User: The target is a 2OG-Fe(II) oxygenase from Streptomycetaceae: MMDANANARVIGEPGQWAAIVSGLGPAVCAELVERCRSLDTVTPGVVGQKSLPDHRVGHSRLLPRSALFEDVYQLIRDAGETLNRRYFELDVTDIVKPPQFLEYVEGRGHFHWHNDYGLERPLSKRKLTVSIQLTDGRDYEGGDFEVFGTPQPMPRAQGSIVVLPAFVHHKVTSVTSGVRCALVGWLAGPQLR

The starting minibinder is: SEKEMIKETLLLFFKDGESKLLRLYVKAVSKEYKIKIEGDILKVDLITKSGKKYEIILNEKDR

Computed backbone of the complex, before any changes:
Amino acid sequence: MMDANANARVIGEPGQWAAIVSGLGPAVCAELVERCRSLDTVTPGVVGQKSLPDHRVGHSRLLPRSALFEDVYQLIRDAGETLNRRYFELDVTDIVKPPQFLEYVEGRGHFHWHNDYGLERPLSKRKLTVSIQLTDGRDYEGGDFEVFGTPQPMPRAQGSIVVLPAFVHHKVTSVTSGVRCALVGWLAGPQLR
Amino acid sequence: SEKEMIKETLLLFFKDGESKLLRLYVKAVSKEYKIKIEGDILKVDLITKSGKKYEIILNEKDR
Repeated sequence: MMDANANARVIGEPGQWAAIVSGLGPAVCAELVERCRSLDTVTPGVVGQKSLPDHRVGHSRLLPRSALFEDVYQLIRDAGETLNRRYFELDVTDIVKPPQFLEYVEGRGHFHWHNDYGLERPLSKRKLTVSIQLTDGRDYEGGDFEVFGTPQPMPRAQGSIVVLPAFVHHKVTSVTSGVRCALVGWLAGPQLR
Repeated sequence: SEKEMIKETLLLFFKDGESKLLRLYVKAVSKEYKIKIEGDILKVDLITKSGKKYEIILNEKDR
């Protein structure tokens, strides 16, 4: 499933985030973008803020659990579990909400500071966020993935996979030129006492 | 505000009985901290990684 990219390397800050820089090759990323663009779009919700034009993420698509996307589900599980063992040591189980394909378009592509744990009480079972950079970071401007308390943004190299505990606050800055495509998924887990 | 973001997250963990996540979260946002839980009351004193100091007191029943 995950291709062993010779340029892939692992970095991270224990308890906050980890990444597999260039974890997927460009051809895999391009194929995923094309495959996901065949899906129907949905408007992403912003908890506590009504859908305002200036605060929306561009286009969002849900990846159903099916044969067509089993490779993506497995990729998210593998990357999440691998980096979790080294950097976070949370108890995790499986994907329970469909992963999302996101397009952050020029002029509207952003997401304010949030965490993925506290969006709604049913979502409190999320323990890890897995974000996959599909667009070559040189093909758009802005659109930085920022983690709260970390001065440098997450890697922009195409195919990079970022994993963080779901309680870690993060954002995506406005895309000012081009389009940023990403896949985001979540691993659930039991209550941790 | 930053303080309110932190308070809301702490309250969710406290209400959900996620005591390990609560401690990991405070560690993740702070360079220095002290956590006390007494019954329904959570007290957190912290200095954020940017150097801001917050004193947070929450009741499990808060909204």

How does it sit on the target?

Expert: It binds through two helices and their connecting loop. Binder F13, L21, L24 and Y25 gather around target F167, while binder E2, M5 and V29 rest against target F148. Binder D16 and E18 form salt bridges with target R121 and K127, and binder S19 and K20 make backbone hydrogen bonds with target L192. All structures and binding outcomes here are predictions, with no measurements behind them. This design is the template until a mutant outranks it.

User: Is binding preserved in the M5K, Y25S mutant?

Expert: No, predicted binding is greatly reduced. In the template, M5 lies against target F148 and H169, and Y25 contacts target F167 and hydrogen-bonds to H169. The mutant cannot be placed reliably. Lost hydrophobic packing is a plausible cause, but the two replacements share the blame.

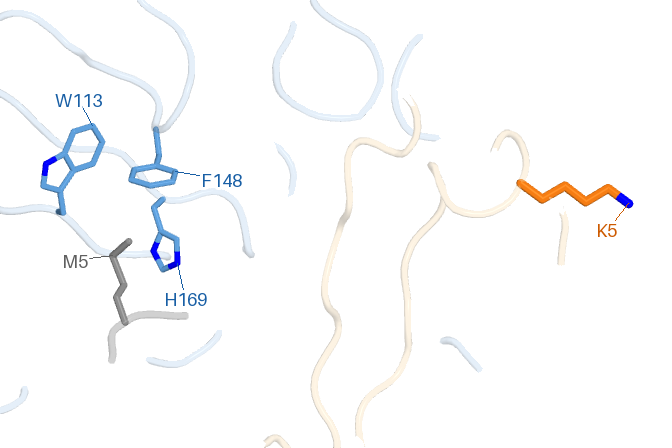
M5K laid onto the template's pose, with the old side chain gray, the new one orange, and target W113, F148 and H169 blue. Each close-up shows one of several predicted models, with close polar atoms joined by dashes; the text goes by what most predictions agree on, which may be fewer bonds.

User: Would K20W with A28Q hurt how this binder sticks?

Expert: Yes, it's predicted to hurt. W20 keeps the lysine's contacts with target L192 and R193, while Q28 trades a backbone hydrogen bond to target Q16 for packing against target G15. Binder L21 and Y25 lose packing with target Y117 and H169, respectively, so the added bulk may unsettle the second helix.

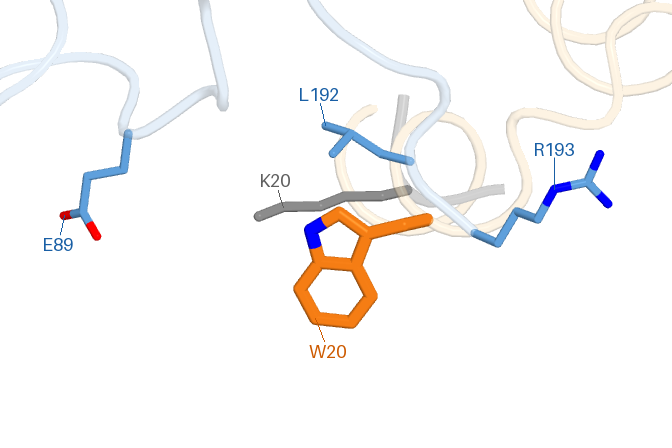
K20W beside target E89, L192 and R193.

User: Say whether K20R hurts or helps.

Expert: It hurts predicted binding. Arginine hydrogen-bonds to the backbone of target E89 but gives up the lysine's hold on target L192 and R193. Binder T9, D16 and E18 also lose polar contacts. Keeping the positive charge is apparently not enough.

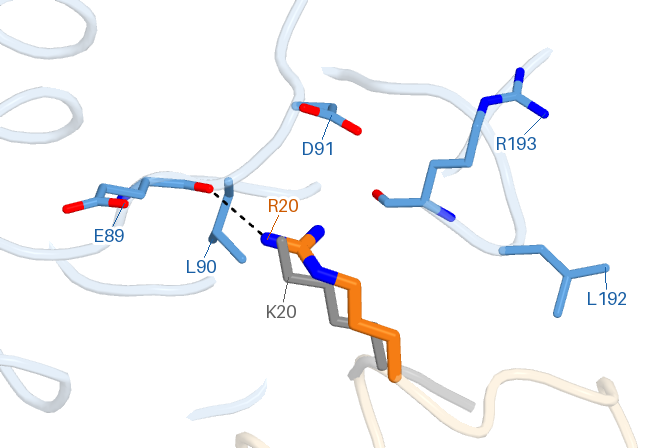
K20R with target E89, L90, D91, L192 and R193.

User: Does binding survive R23D?

Expert: No, it's predicted to fall sharply, with no dependable pose. R23, in the second helix, only grazes target R193, so its direct contacts don't explain so large a loss.

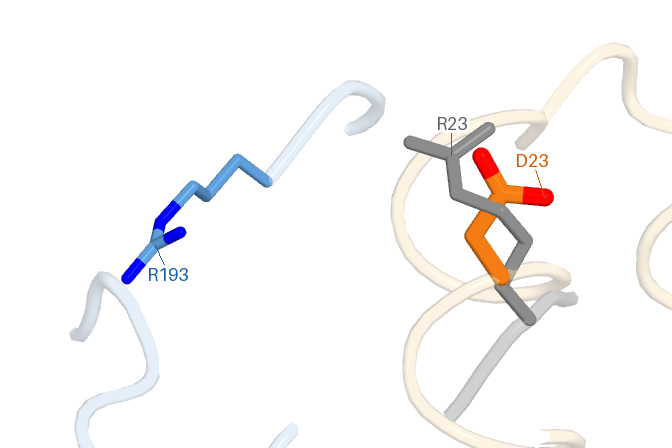
R23D near target R193.

User: Would E18D weaken the binder's grip?

Expert: Yes, it's expected to. From the loop, E18 forms its salt bridge with target K127, lies against Q191 and hydrogen-bonds to the L192 backbone. The shorter aspartate bonds to target Y117 instead, and binder S19 and K20 lose their backbone bonds to target L192. Reach seems to matter here.

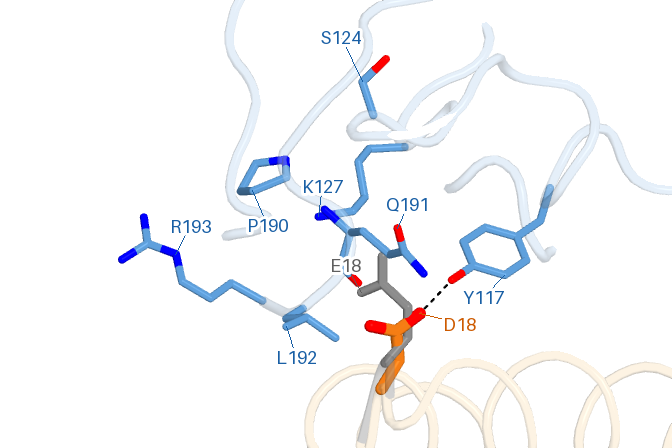
E18D among target Y117, K127, Q191 and L192.

User: Does D16G hurt or help?

Expert: It hurts modelled binding. At the end of the first helix, glycine keeps the backbone hydrogen bond to target Q191 but has no side chain for the salt bridge to R121 or the hydrogen bond to Y117. Binder E18 picks up a bond to target Y117, apparently without making up the loss.

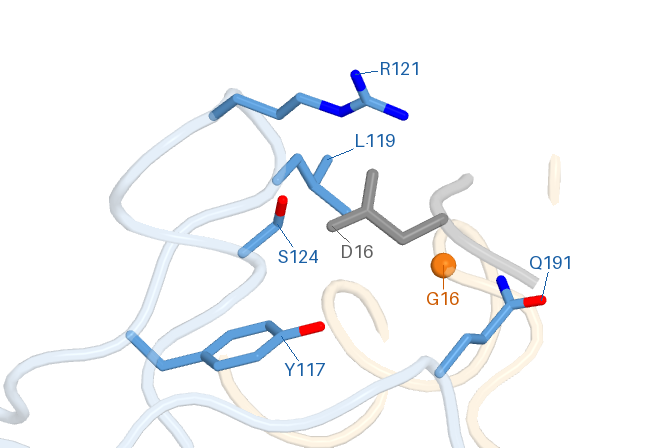
D16G with target Y117, R121 and Q191.

User: Is binding preserved with F13V?

Expert: No, it's predicted to drop. F13 reaches from the first helix to both target Y117 and F167, whereas valine meets only F167. The binder shifts, and its D16 and E18 lose contacts with target Q191. Valine is probably too small for this aromatic patch.

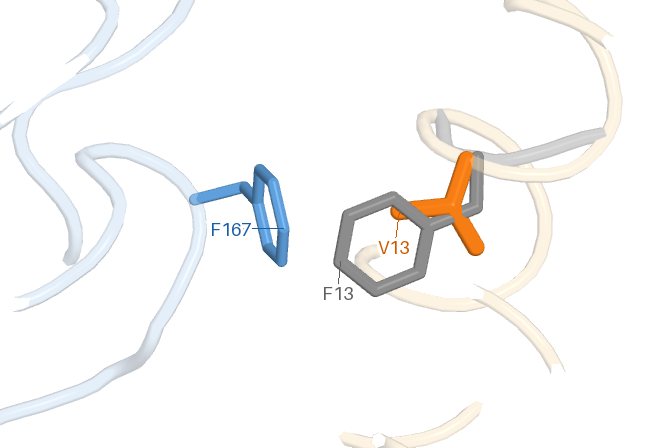
F13V beside target F167, with the old binder laid onto the new pose.

User: Would M5K alone hurt binding?

Expert: Yes, it's predicted to hurt. Lysine still lies against target H169 but loses F148, whose ring probably suits an uncharged neighbor better. The setback is smaller than with Y25S included, suggesting that Y25S adds damage of its own.

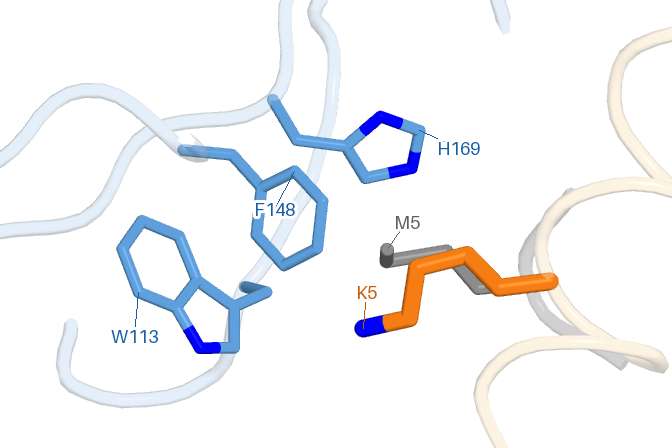
M5K with target W113, F148 and H169.

User: Say whether G17Q with Y25Q hurts or helps.

Expert: The pair hurts computed binding. In the loop, Q17 settles against target L192, which glycine only brushes. Q25 keeps target F167 and bonds to the backbone of target G15, but loses H169. The binder shifts, and its T9, F13 and D16 lose contacts with target N115 or Y117. The two replacements' effects can't be separated.

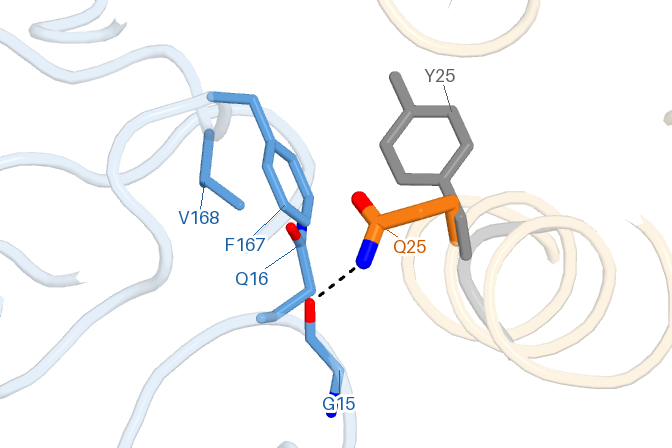
Y25Q with target G15, Q16, F167 and V168, the old binder laid onto the new pose.

User: Does the Y25V mutant preserve binding?

Expert: No, predicted binding is reduced. Valine still touches target F167 but neither packs against nor hydrogen-bonds to H169. Tyrosine's long ring and hydroxyl seem suited to serving both partners.

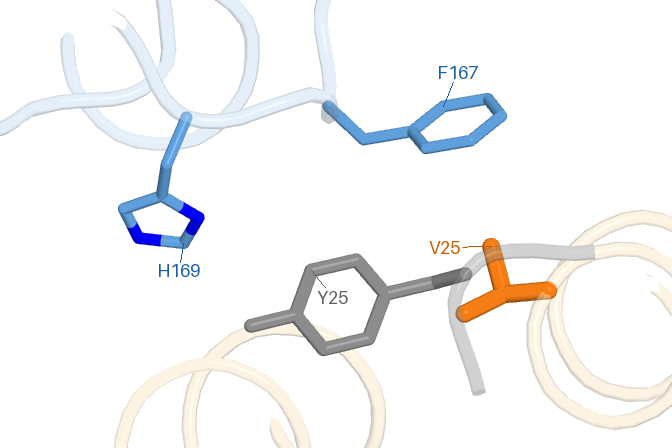
Y25V beside target F167 and H169.

User: Would E2I hurt how the binder sticks?

Expert: No, it's actually predicted to help, and this mutant becomes the template. Both side chains meet target F148 from the start of the first helix, but nonpolar isoleucine is probably the better partner for that ring. The pose shifts, bringing binder M5 against target W113 and binder I6 against F148. Meanwhile, binder F13 leaves target F167, and binder D16 loses its hydrogen bonds to target Y117 and Q191.

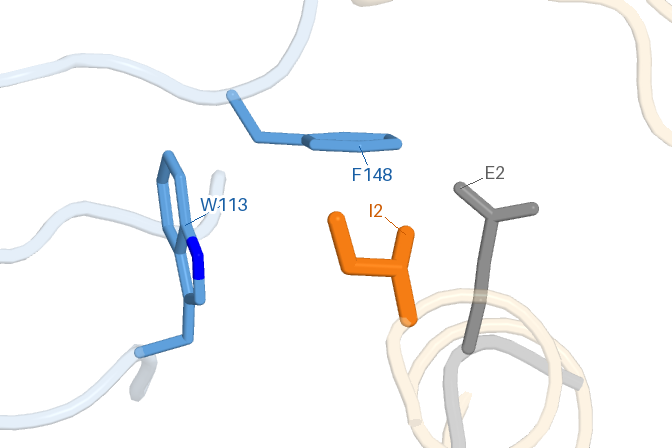
E2I with target W113 and F148.

User: On that template, does I2Q with L21W hurt or help?

Expert: It hurts predicted binding badly, leaving no reliable pose. Glutamine puts a polar group where I2 meets target F148, and tryptophan may overfill the space L21 occupies among target Y117, F167 and L192. Either or both could be responsible.

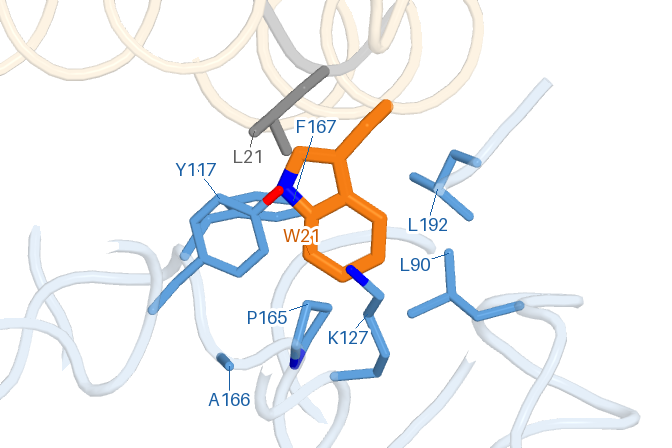
L21W among target L90, Y117, F167 and L192.

User: Is binding preserved with F13V now that I2 is present?

Expert: No, it's again predicted to fall. Position 13 exchanges target Y117 for F167, and the binder shifts. Its E8 gains contacts with target H169, but its L21 loses target Y117 and its K20 loses packing with target R193. A small side chain seems a poor fit in either background.

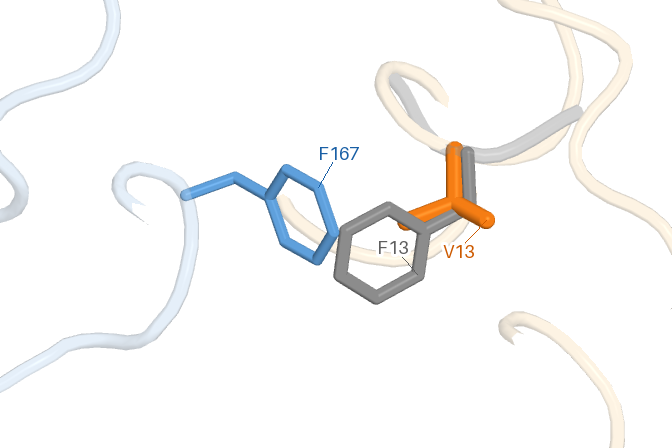
F13V near target F167, with the old binder laid onto the new pose.

User: Would L24I hurt binding?

Expert: Yes, it's expected to. Both isomers contact target F167 from the second helix, but the pose moves. Binder F13 and D16 regain contacts, while binder I6 and V29 come away from target F148. Isoleucine's branching near the backbone may change how the helix seats.

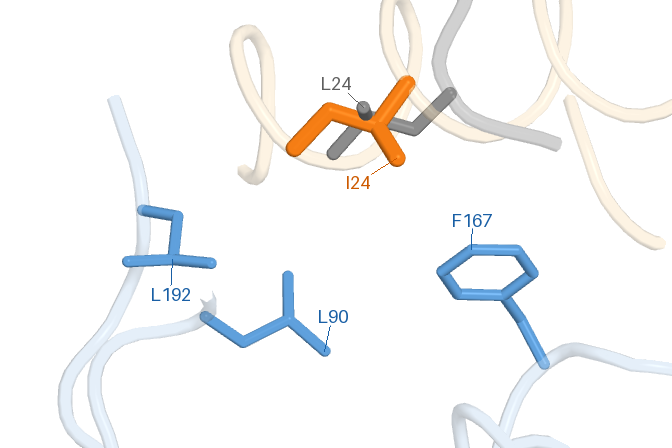
L24I with target L90, F167 and L192.

User: Say whether A28G hurts or helps.

Expert: It hurts predicted binding severely. A28 only skims target G15, Q16 and V168, yet with glycine the binder adopts a different pose, where this position has no stable contact. Glycine may destabilize the second helix; the light contacts alone don't account for the loss.

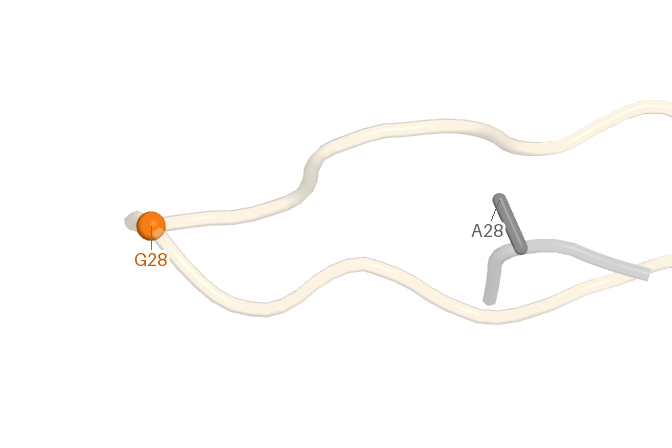
A28G with the old binder laid onto the new pose and no target residue close enough to draw.

User: Is binding preserved in the F13W mutant?

Expert: Preserved and improved, by prediction, so the template now carries E2I and F13W. The tryptophan lies against target F167, whereas the phenylalanine meets Y117. Binder D16 gains a salt bridge to target R121, and binder L24 and Y25 gain packing with target L192 and V168, though binder K49 loses target Q16. The larger ring plausibly fills this region better, consistent with valine's poor showing.

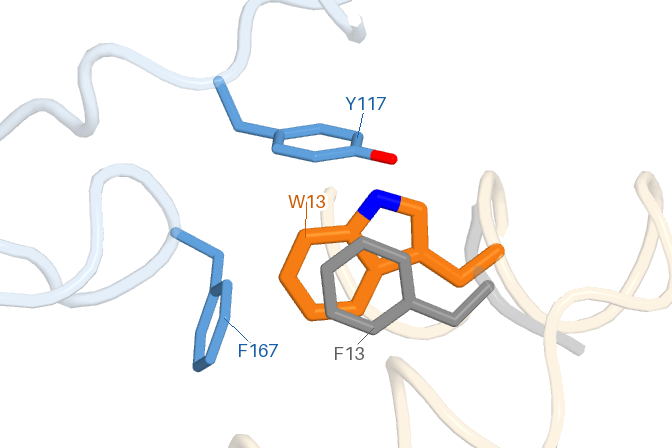
F13W beside target Y117 and F167.

User: Would E18Y with L24Y hurt how it sticks?

Expert: No, the pair is predicted to help, and both join the template. E18 by now hardly reaches target Q191, whereas Y18 lies against L123, Q191 and R193. Y24 keeps the leucine's contacts with target F167 and L192, adds target G15 and L90, and hydrogen-bonds to the F88 backbone. Binder E8 and L12 also gain packing, while binder L21 loses target Y117. Broader coverage probably explains the gain, though neither tyrosine can be credited alone.

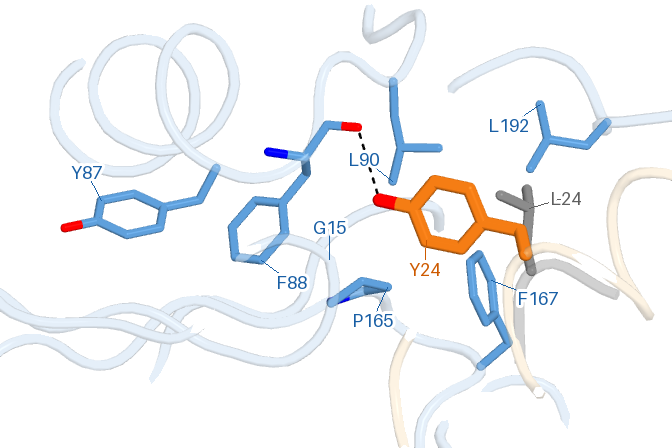
L24Y among target G15, F88, L90, F167 and L192.

User: Which design comes out best overall?

Expert: The one carrying E2I, F13W, E18Y and L24Y, which has a confidently modelled interface and is predicted to bind far better than the start: SIKEMIKETLLLWFKDGYSKLLRYYVKAVSKEYKIKIEGDILKVDLITKSGKKYEIILNEKDR

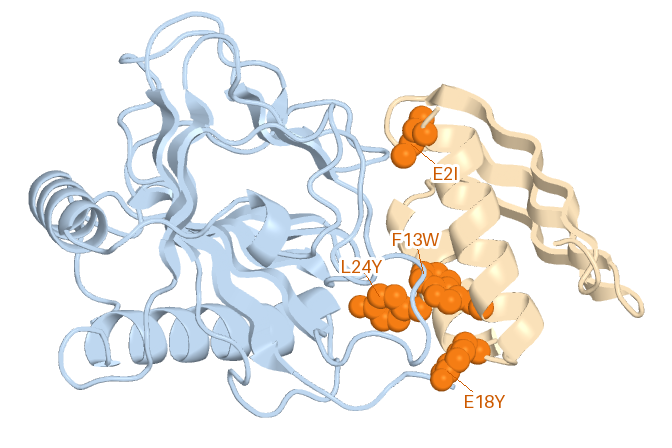
The whole final complex, with the target pale blue, the binder pale orange and the side chains that differ from the start as orange spheres.

User: What does this target want from a binder?

Expert: The predictions favor hydrophobic coverage of two patches. Around target F148 and W113, they favor nonpolar side chains at binder positions 2 and 5, supported by binder I6 and V29. Around target F167, they favor a large aromatic at 13 and a tyrosine at 25 that also hydrogen-bonds to target H169, with binder L21 packed alongside. Tyrosines at 18 and 24, favored as a pair, extend the interface toward target L123 and L90.

At the edges, the predictions favor keeping binder D16 for its salt bridge to target R121 and binder K20 against target L192 and R193. Binder R23 and A28 also appear worth keeping despite their light contacts.

They disfavor shrinking positions 13 or 25, glycine at 16 or 28, lysine at 5 and aspartate at 23. Even the conservative replacements K20R, E18D and L24I lower predicted binding, so side-chain length and shape appear to matter as well as chemical class.